Target, a colicin D immunity protein domain-containing protein from an unclassified Bradyrhizobium: MNPIDEIRGLLTKILREPSSRKETVKEFERYYGGIGTIARRSIGGDVLDILDDLVYDLAFYVPDPATRAQDPSYYGDERLVKEVDVALRLLSQAGIVVPLGQR

Starting binder, a nanobody: EVQLVESGGGLVQAGGSLRLSCAASGSDVSTSATGWYRQAPGKQRVVVASISKNAVIDYSNSVKGRFTISRDNAKNTVYLQMNSLKPEDTAVYYCWLRDRSSGLYWGQGTQVTVSS

Backbone model:
Amino acid sequence: MNPIDEIRGLLTKILREPSSRKETVKEFERYYGGIGTIARRSIGGDVLDILDDLVYDLAFYVPDPATRAQDPSYYGDERLVKEVDVALRLLSQAGIVVPLGQR
Amino acid sequence: EVQLVESGGGLVQAGGSLRLSCAASGSDVSTSATGWYRQAPGKQRVVVASISKNAVIDYSNSVKGRFTISRDNAKNTVYLQMNSLKPEDTAVYYCWLRDRSSGLYWGQGTQVTVSS
């Protein structure tokens, strides 16, 4: 399975499977952080920007309400679902690989 | 230096409305997560509302349906429209901004007092 298909699958699982969300977020972070330079080139700059922004934002996902109260930038499941849905929509619009002239 | 200046607070009767503004400098609201928290007398600060870089909005349960967060990227300003105000909304309201490279900032606060 190519990297984009794997990533879309992990992000879709976050939306659809509430009981494993924290674990699936970790799995996505591990998978995306481990793709090599060749795979990153094949993905394309627009897609990498979307995913890099998502990974940064996911660092502030905190499902435990008591821990979440410690920092106003922490968020829970309701916003997580919205952010992942936005990311999936942006990925669909950007495609997998974009020629240089389309950036 | 990132600076946040809140305005628009004041005294208002229960059921009334206020609009708070937060003018930012040194960071762009369009590329930052921003929001509001409040601190009532003798209590800890609590989150009120946030808006992400992607314009994803989140509210605390106590203000849903009554408060609306928004931003004007051209003015580099975040707003909190507060409707149907209640005495328990009385607090100092602080704007906050998380700049991706330098972290979390907040302003000096603006007082909101809701009389019954």
């Amino acid at each position: 399975m190519n990297p984009i298909d794997e990533i879309r699958g992990l992000l879709t699982k976050i939306l659809r499977e509430p009981s494993s969300r924290k674990e699936t977020v970790k799995e996505f972070e591990r998978y995306y952080g481990g793709i090599g330079t060749i795979a990153r080139r094949s993905i394309g700059g627009d897609v990498l920007d979307i995913l890099d922004d998502l990974v940064y934002d996911l660092a502030f996902y905190v499902p435990d309400p008591a821990t979440r109260a410690q920092d106003p930038s922490y968020y829970g499941d309701e916003r997580l679902v919205k952010e992942v849905d936005v990311a999936l929509r942006l990925l669909s619009q950007a495609g997998i690989v974009v020629p240089l002239g389309q950036r | 230096e990132v600076q946040l200046v809140e305005s628009g607070g004041g005294l208002v009767q229960a059921g009334g409305s206020l609009r708070l503004s937060c003018a930012a400098s040194g960071s762009d609201v369009s590329t930052s997560a921003t929001g509001w928290y409040r601190q009532a007398p003798g209590k800890q600060r609590v989150v009120v509302a946030s808006i992400s870089k992607n314009a994803v909005i989140d509210y605390s349960n106590s203000v849903k349906g009554r408060f609306t967060i928004s931003r004007d990227n051209a003015k580099n300003t975040v707003y909190l429209q507060m409707n149907s105000l209640k005495p328990e909304d009385t607090a100092v309201y602080y704007c906050w901004l998380r700049d991706r490279s330098s972290g979390l900032y907040w302003g000096q606060g603006t007082q909101v007092t809701v009389s019954s």

The site spans the target's helical residues I50, D52, D53, Y56, D57, F60, E78, R79, K82, E83, V86 and L90, plus loop residues D71, P72, S73 and Y75. Numbering runs sequentially along each chain, without an antibody scheme. All structures and outcomes here are computed, and none was measured. Each variant is built on the running best and compared with it.

Q: What does N54Q do in the binder's CDR2?

A: It comes out ahead in the prediction and becomes the running best. Q54 gives up the asparagine's hydrogen bond to target E83 but still rests against V86. Meanwhile binder V56 meets target V86, binder D58 meets R79, and binder R100 hydrogen-bonds to the target's D52 backbone. These gains may outweigh the lost bond.

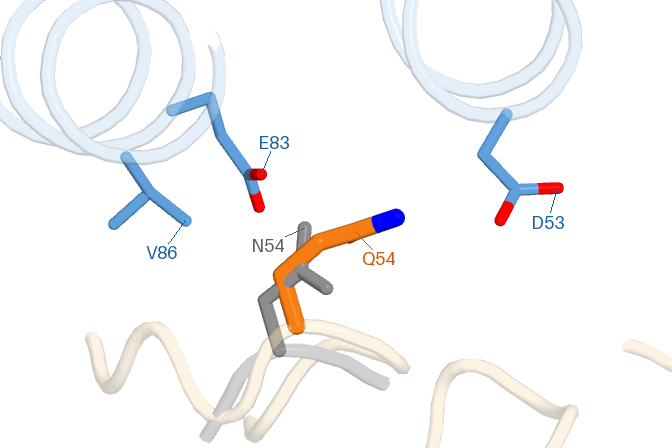
N54Q near target D53, E83 and V86, with the old side chain gray, the new one orange and target residues blue. Dashes in these pictures mark polar contacts in a single prediction; the text counts only contacts that most of the models share.

Q: What about D28S, in CDR1?

A: The swap is predicted to be neutral and is not kept. Neither side chain makes lasting contact with the target, so the charge probably matters little.

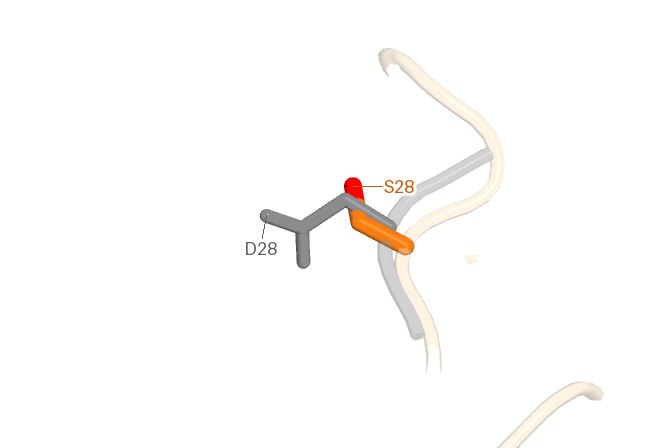
D28S, with no target residue near enough to draw.

Q: How does R98T fare in CDR3?

A: It is predicted to be strongly deleterious. The arginine lay against target F60 and S73, hydrogen-bonded to S73 and formed a salt bridge with D71. With threonine, the binder cannot be placed reliably. A short, neutral side chain presumably lacks the reach and charge for those roles.

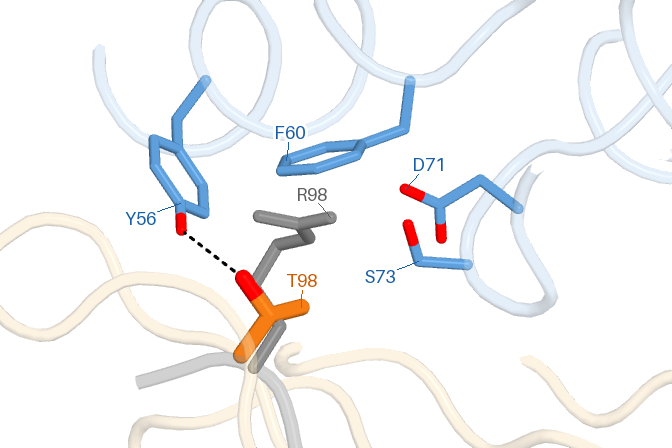
R98T with target Y56, F60, D71 and S73.

Q: What happens with I57D and D58Y in CDR2, plus D99N in CDR3?

A: The variant falls far behind in the prediction. Y58 removes a like-charge pairing with target E78 and lies against E78 and R79, while N99's backbone bonds to target Y56. But binder position 57 loses its backbone hydrogen bond to K82, binder W96 and L104 leave P72, and binder R98 trades target D71 for D57. The loosened hold on the target loop may be the cost, though no single swap can be blamed.

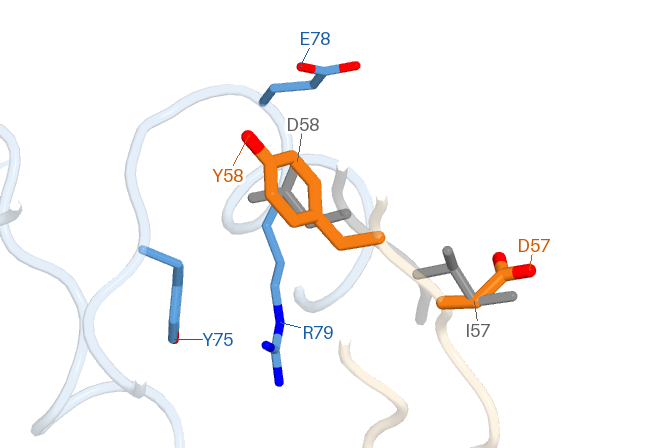
D58Y and I57D with target Y75, E78 and R79.

Q: And S32D and A33T in CDR1, with Q54Y and I57T in CDR2?

A: This variant is expected to be a stronger binder, and all four swaps carry forward. Where glutamine touched target V86, Y54 lies against D53, V86 and L90 and hydrogen-bonds to D53. A ring with a hydroxyl suits such a partly greasy, partly acidic patch. Binder T57 keeps the backbone bond to K82, T33 grazes target D57 and R79, and D32 has no stable partner. Tyrosine is a plausible contributor, but was not tried alone.

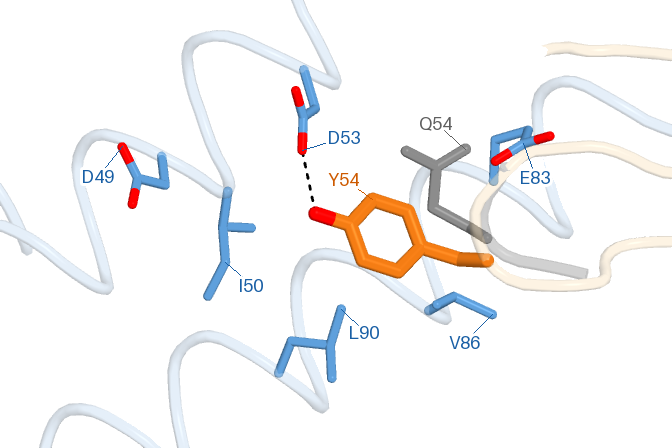
Q54Y with target D49, I50, D53, E83, V86 and L90.

Q: What follows from W96F, R98D and R100I, all in CDR3?

A: A much weaker binder is expected, with no dependable placement. W96 had covered target P72 and S73, while R98 and R100 paired with D71 and D53. Removing both positive charges and adding a negative one probably suits this acidic surface poorly.

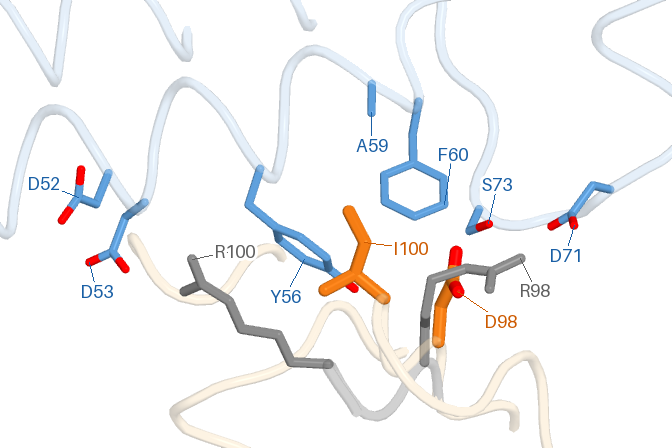
R98D and R100I, laid onto the earlier pose, with target D52, D53, Y56, F60, D71 and S73.

Q: How do Y54W, V56L and T57E play out in CDR2?

A: Together they are predicted to be highly deleterious. W54 spreads over target L54, V86, A87 and L90 but loses tyrosine's hydrogen bond to D53. Binder L56 keeps valine's partners, and E57 loses the backbone bond to K82. The added hydrophobic contact apparently cannot repay the polar losses.

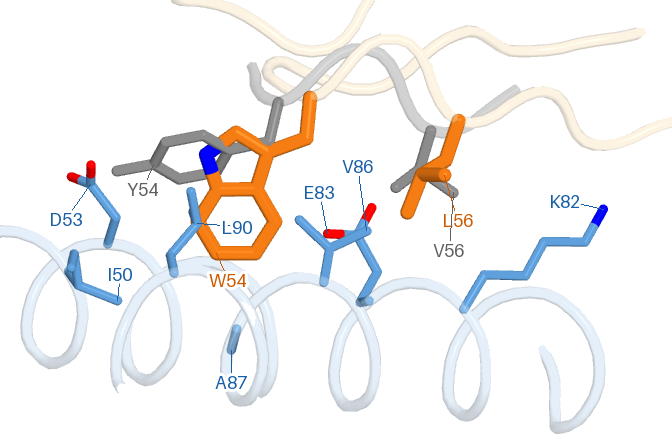
Y54W and V56L with target D53, K82, E83, V86, A87 and L90.

Q: What of T33D in CDR1, with S52N, A55G and V56I in CDR2?

A: The prediction puts this variant well behind. Binder D33 gains a salt bridge with target R79, N52 keeps the hydrogen bond to E83, I56 keeps valine's partners, and position 55 stays out of contact. Binder Y54 stops packing against target D53, but the contacts hardly explain so large a drop.

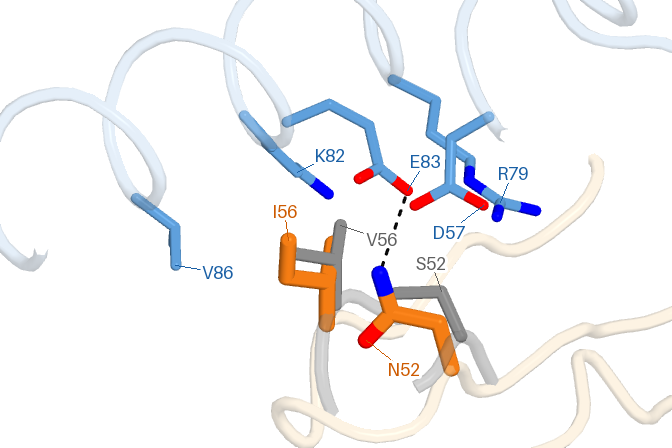
V56I and S52N with target D57, R79, K82, E83 and V86.

Q: Where do Y54L and D58Y in CDR2, with W96Y and R98Q in CDR3, lead?

A: They lead to a much weaker expected binder, with no trustworthy pose. Leucine cannot supply tyrosine's hydrogen bond to target D53, nor glutamine a salt bridge with D71. Either could matter, as could the other swaps.

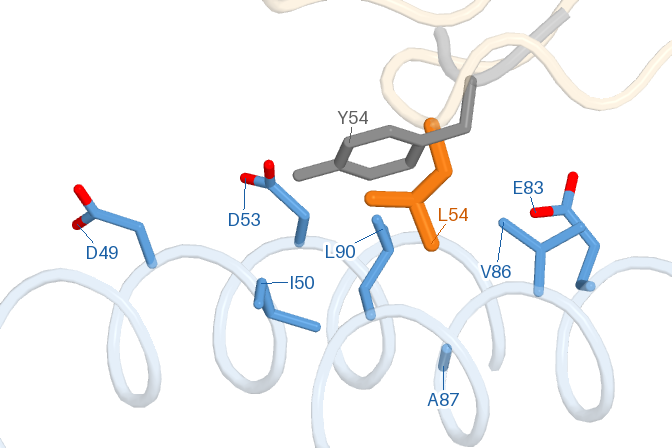
Y54L with target D53, E83, V86, A87 and L90.

Q: What about Y54Q, V56W and T57D in CDR2, plus R100K in CDR3?

A: The set is predicted to be severely deleterious, and the pose is uncertain. Binder V56 sat against target K82, E83 and V86, where tryptophan may be too bulky. The ring at binder 54 also goes, and lysine keeps R100's charge but not the flat guanidinium group that could suit target D52, D53 and Y56.

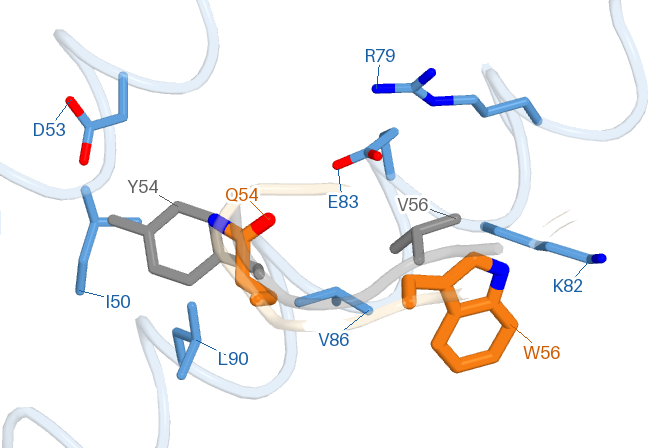
Y54Q and V56W with target D53, R79, K82, E83, V86 and L90.

Q: What does R98Q do on its own in CDR3?

A: It comes out far behind in the prediction, without a reliable placement. Glutamine is longer than threonine and can hydrogen-bond, yet it does not replace arginine beside target F60, D71 and S73. This swap alone could account for the earlier variant containing it.

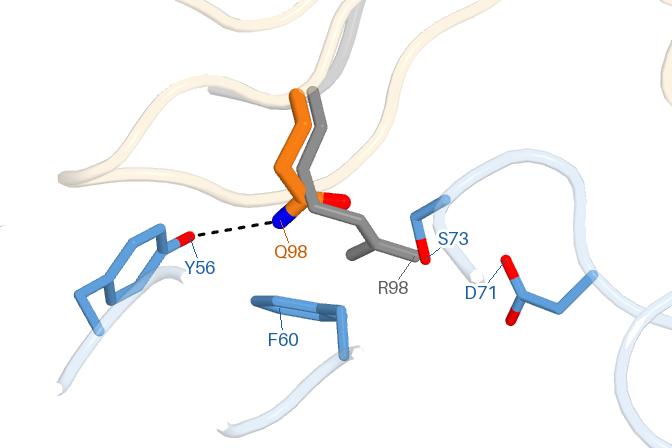
R98Q with target Y56, F60, D71 and S73.

Q: And V56W in CDR2, with R98K and R100G in CDR3?

A: Predicted binding is much weaker, and no convincing pose emerges. Lysine preserves the charge that faced target D71, but glycine removes the side chain serving D53 and Y56, and tryptophan may crowd the helix around E83. Whether lysine alone would do remains open.

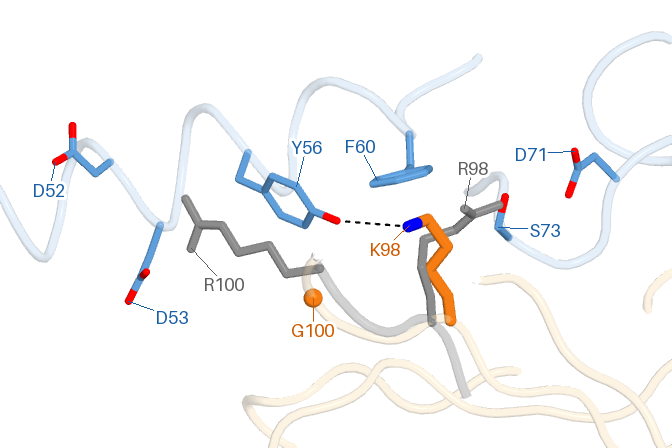
R98K and R100G with target D52, D53, Y56, F60, D71 and S73.

Q: How does Y54R in CDR2 fare alongside D99E and L104D in CDR3?

A: This variant is expected to be a weaker binder. R54 forms salt bridges with target D57 and E83 and keeps V86, but leaves D53 and L90. Binder E99 has no lasting partner, and D104 abandons target P72, a nonpolar ring better suited to leucine. The backbone bond to target K82 and the bridge to D71 also go, so the losses seem to outweigh the new charge pairs.

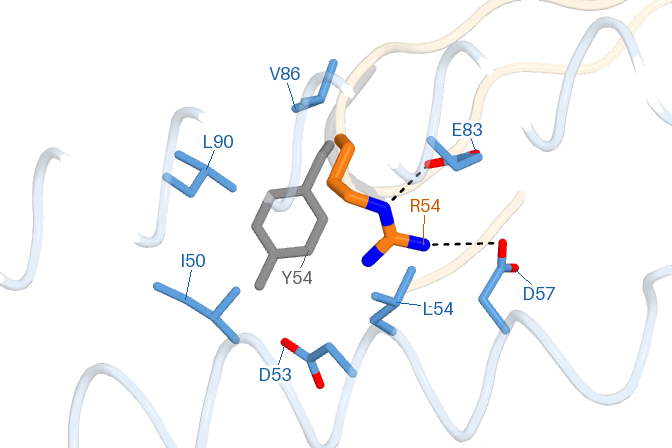
Y54R with target D53, D57, E83, V86 and L90.

Q: What does S102T change in CDR3?

A: It is predicted to be neutral, so the running best stands. Neither residue holds a contact. Binder D32 meets target Y56, though near the like-charged D57, while binder R98 loses D71 and S73. Those particular arginine contacts therefore may not be its whole value.

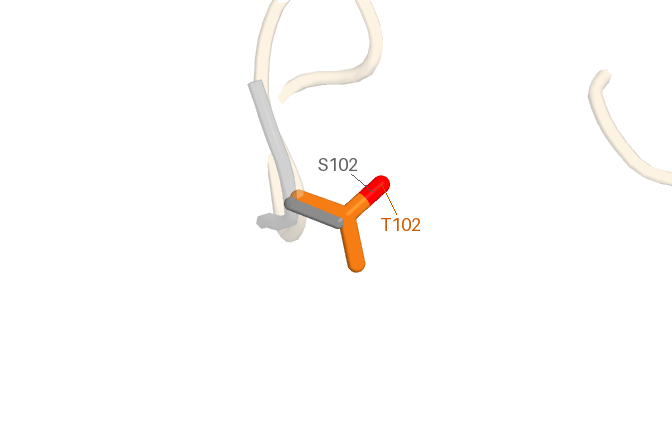
S102T, with no target residue within drawing range.

Q: What if D28S in CDR1 joins S102T and G103N in CDR3?

A: The combination is predicted to be beneficial and becomes the running best. Binder T102 now lies against target Y56 and F60, and the backbones of binder R98 and D99 hydrogen-bond to Y56. S28 and N103 have no stable partners. Since the first two swaps were each neutral alone, N103 may reshape the loop, although it was never isolated.

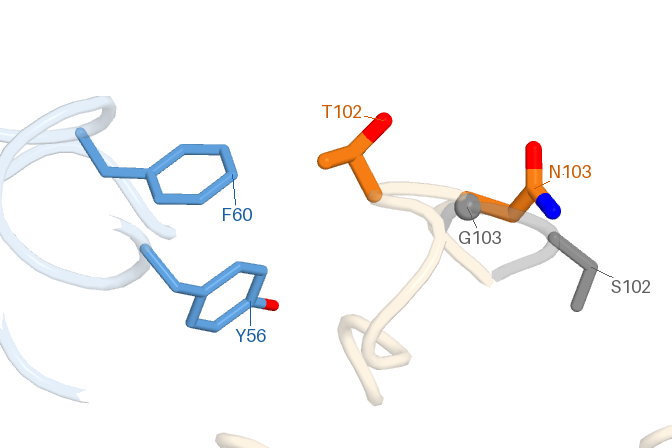
S102T and G103N with target Y56 and F60, the old binder laid onto the new pose.

Q: What do K53F and Y54F in CDR2 do, with T102I in CDR3?

A: They land far behind in the prediction. Binder F53 still touches target D53 but cannot form lysine's salt bridge. F54 extends to target I50, L54 and A87 yet lacks the hydroxyl that bonded to D53. Binder I102 keeps F60 but loses target Y56, and the backbone bond to K82 disappears. Stripping polar partners from a covered aspartate is probably costly.

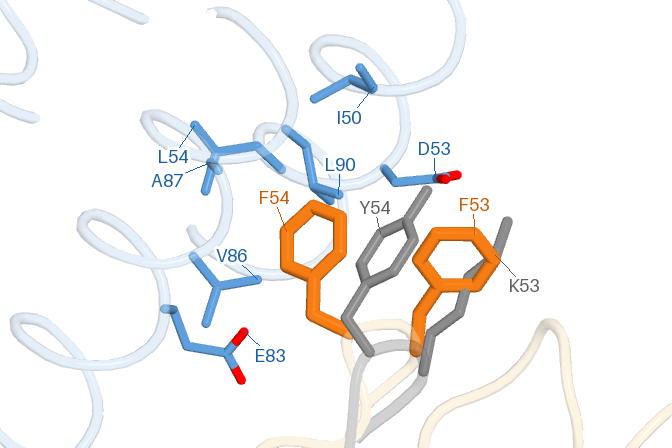
Y54F and K53F with target I50, D53, L54, E83, V86, A87 and L90.

The overall best carries D28S, S32D, A33T, N54Y, I57T, S102T and G103N. It comes out far ahead of the start in the prediction, with a confidently modelled interface.

Its sequence: EVQLVESGGGLVQAGGSLRLSCAASGSSVSTDTTGWYRQAPGKQRVVVASISKYAVTDYSNSVKGRFTISRDNAKNTVYLQMNSLKPEDTAVYYCWLRDRSTNLYWGQGTQVTVSS

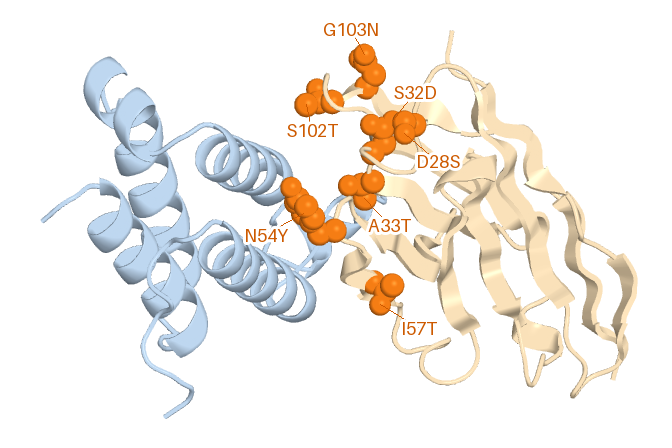
The whole final complex, with the target pale blue, the binder pale orange and side chains that differ from the start as orange spheres.

What does this target want? The predictions favor arginine at binder 98, beside target F60, D71 and S73, the position with the clearest single-swap evidence. Mostly from combined swaps, they also favor positive K53 and R100 facing target D53, and tyrosine at binder 54, bonding to D53 while covering V86 and L90.

On the neighboring helix, the favored binder offers S52 to E83, compact V56 to K82, E83 and V86, the backbone of T57 to K82, and K64 to E78. Its Y37, V47, W96 and L104 give target P72 nonpolar company, while T102 rests on target Y56 and F60.

The predictions argue against replacing R98. More tentatively, they disfavor acids at binder 57 or 104, bulk at binder 56, and trading the polar partners of target D53 for extra hydrophobic contact.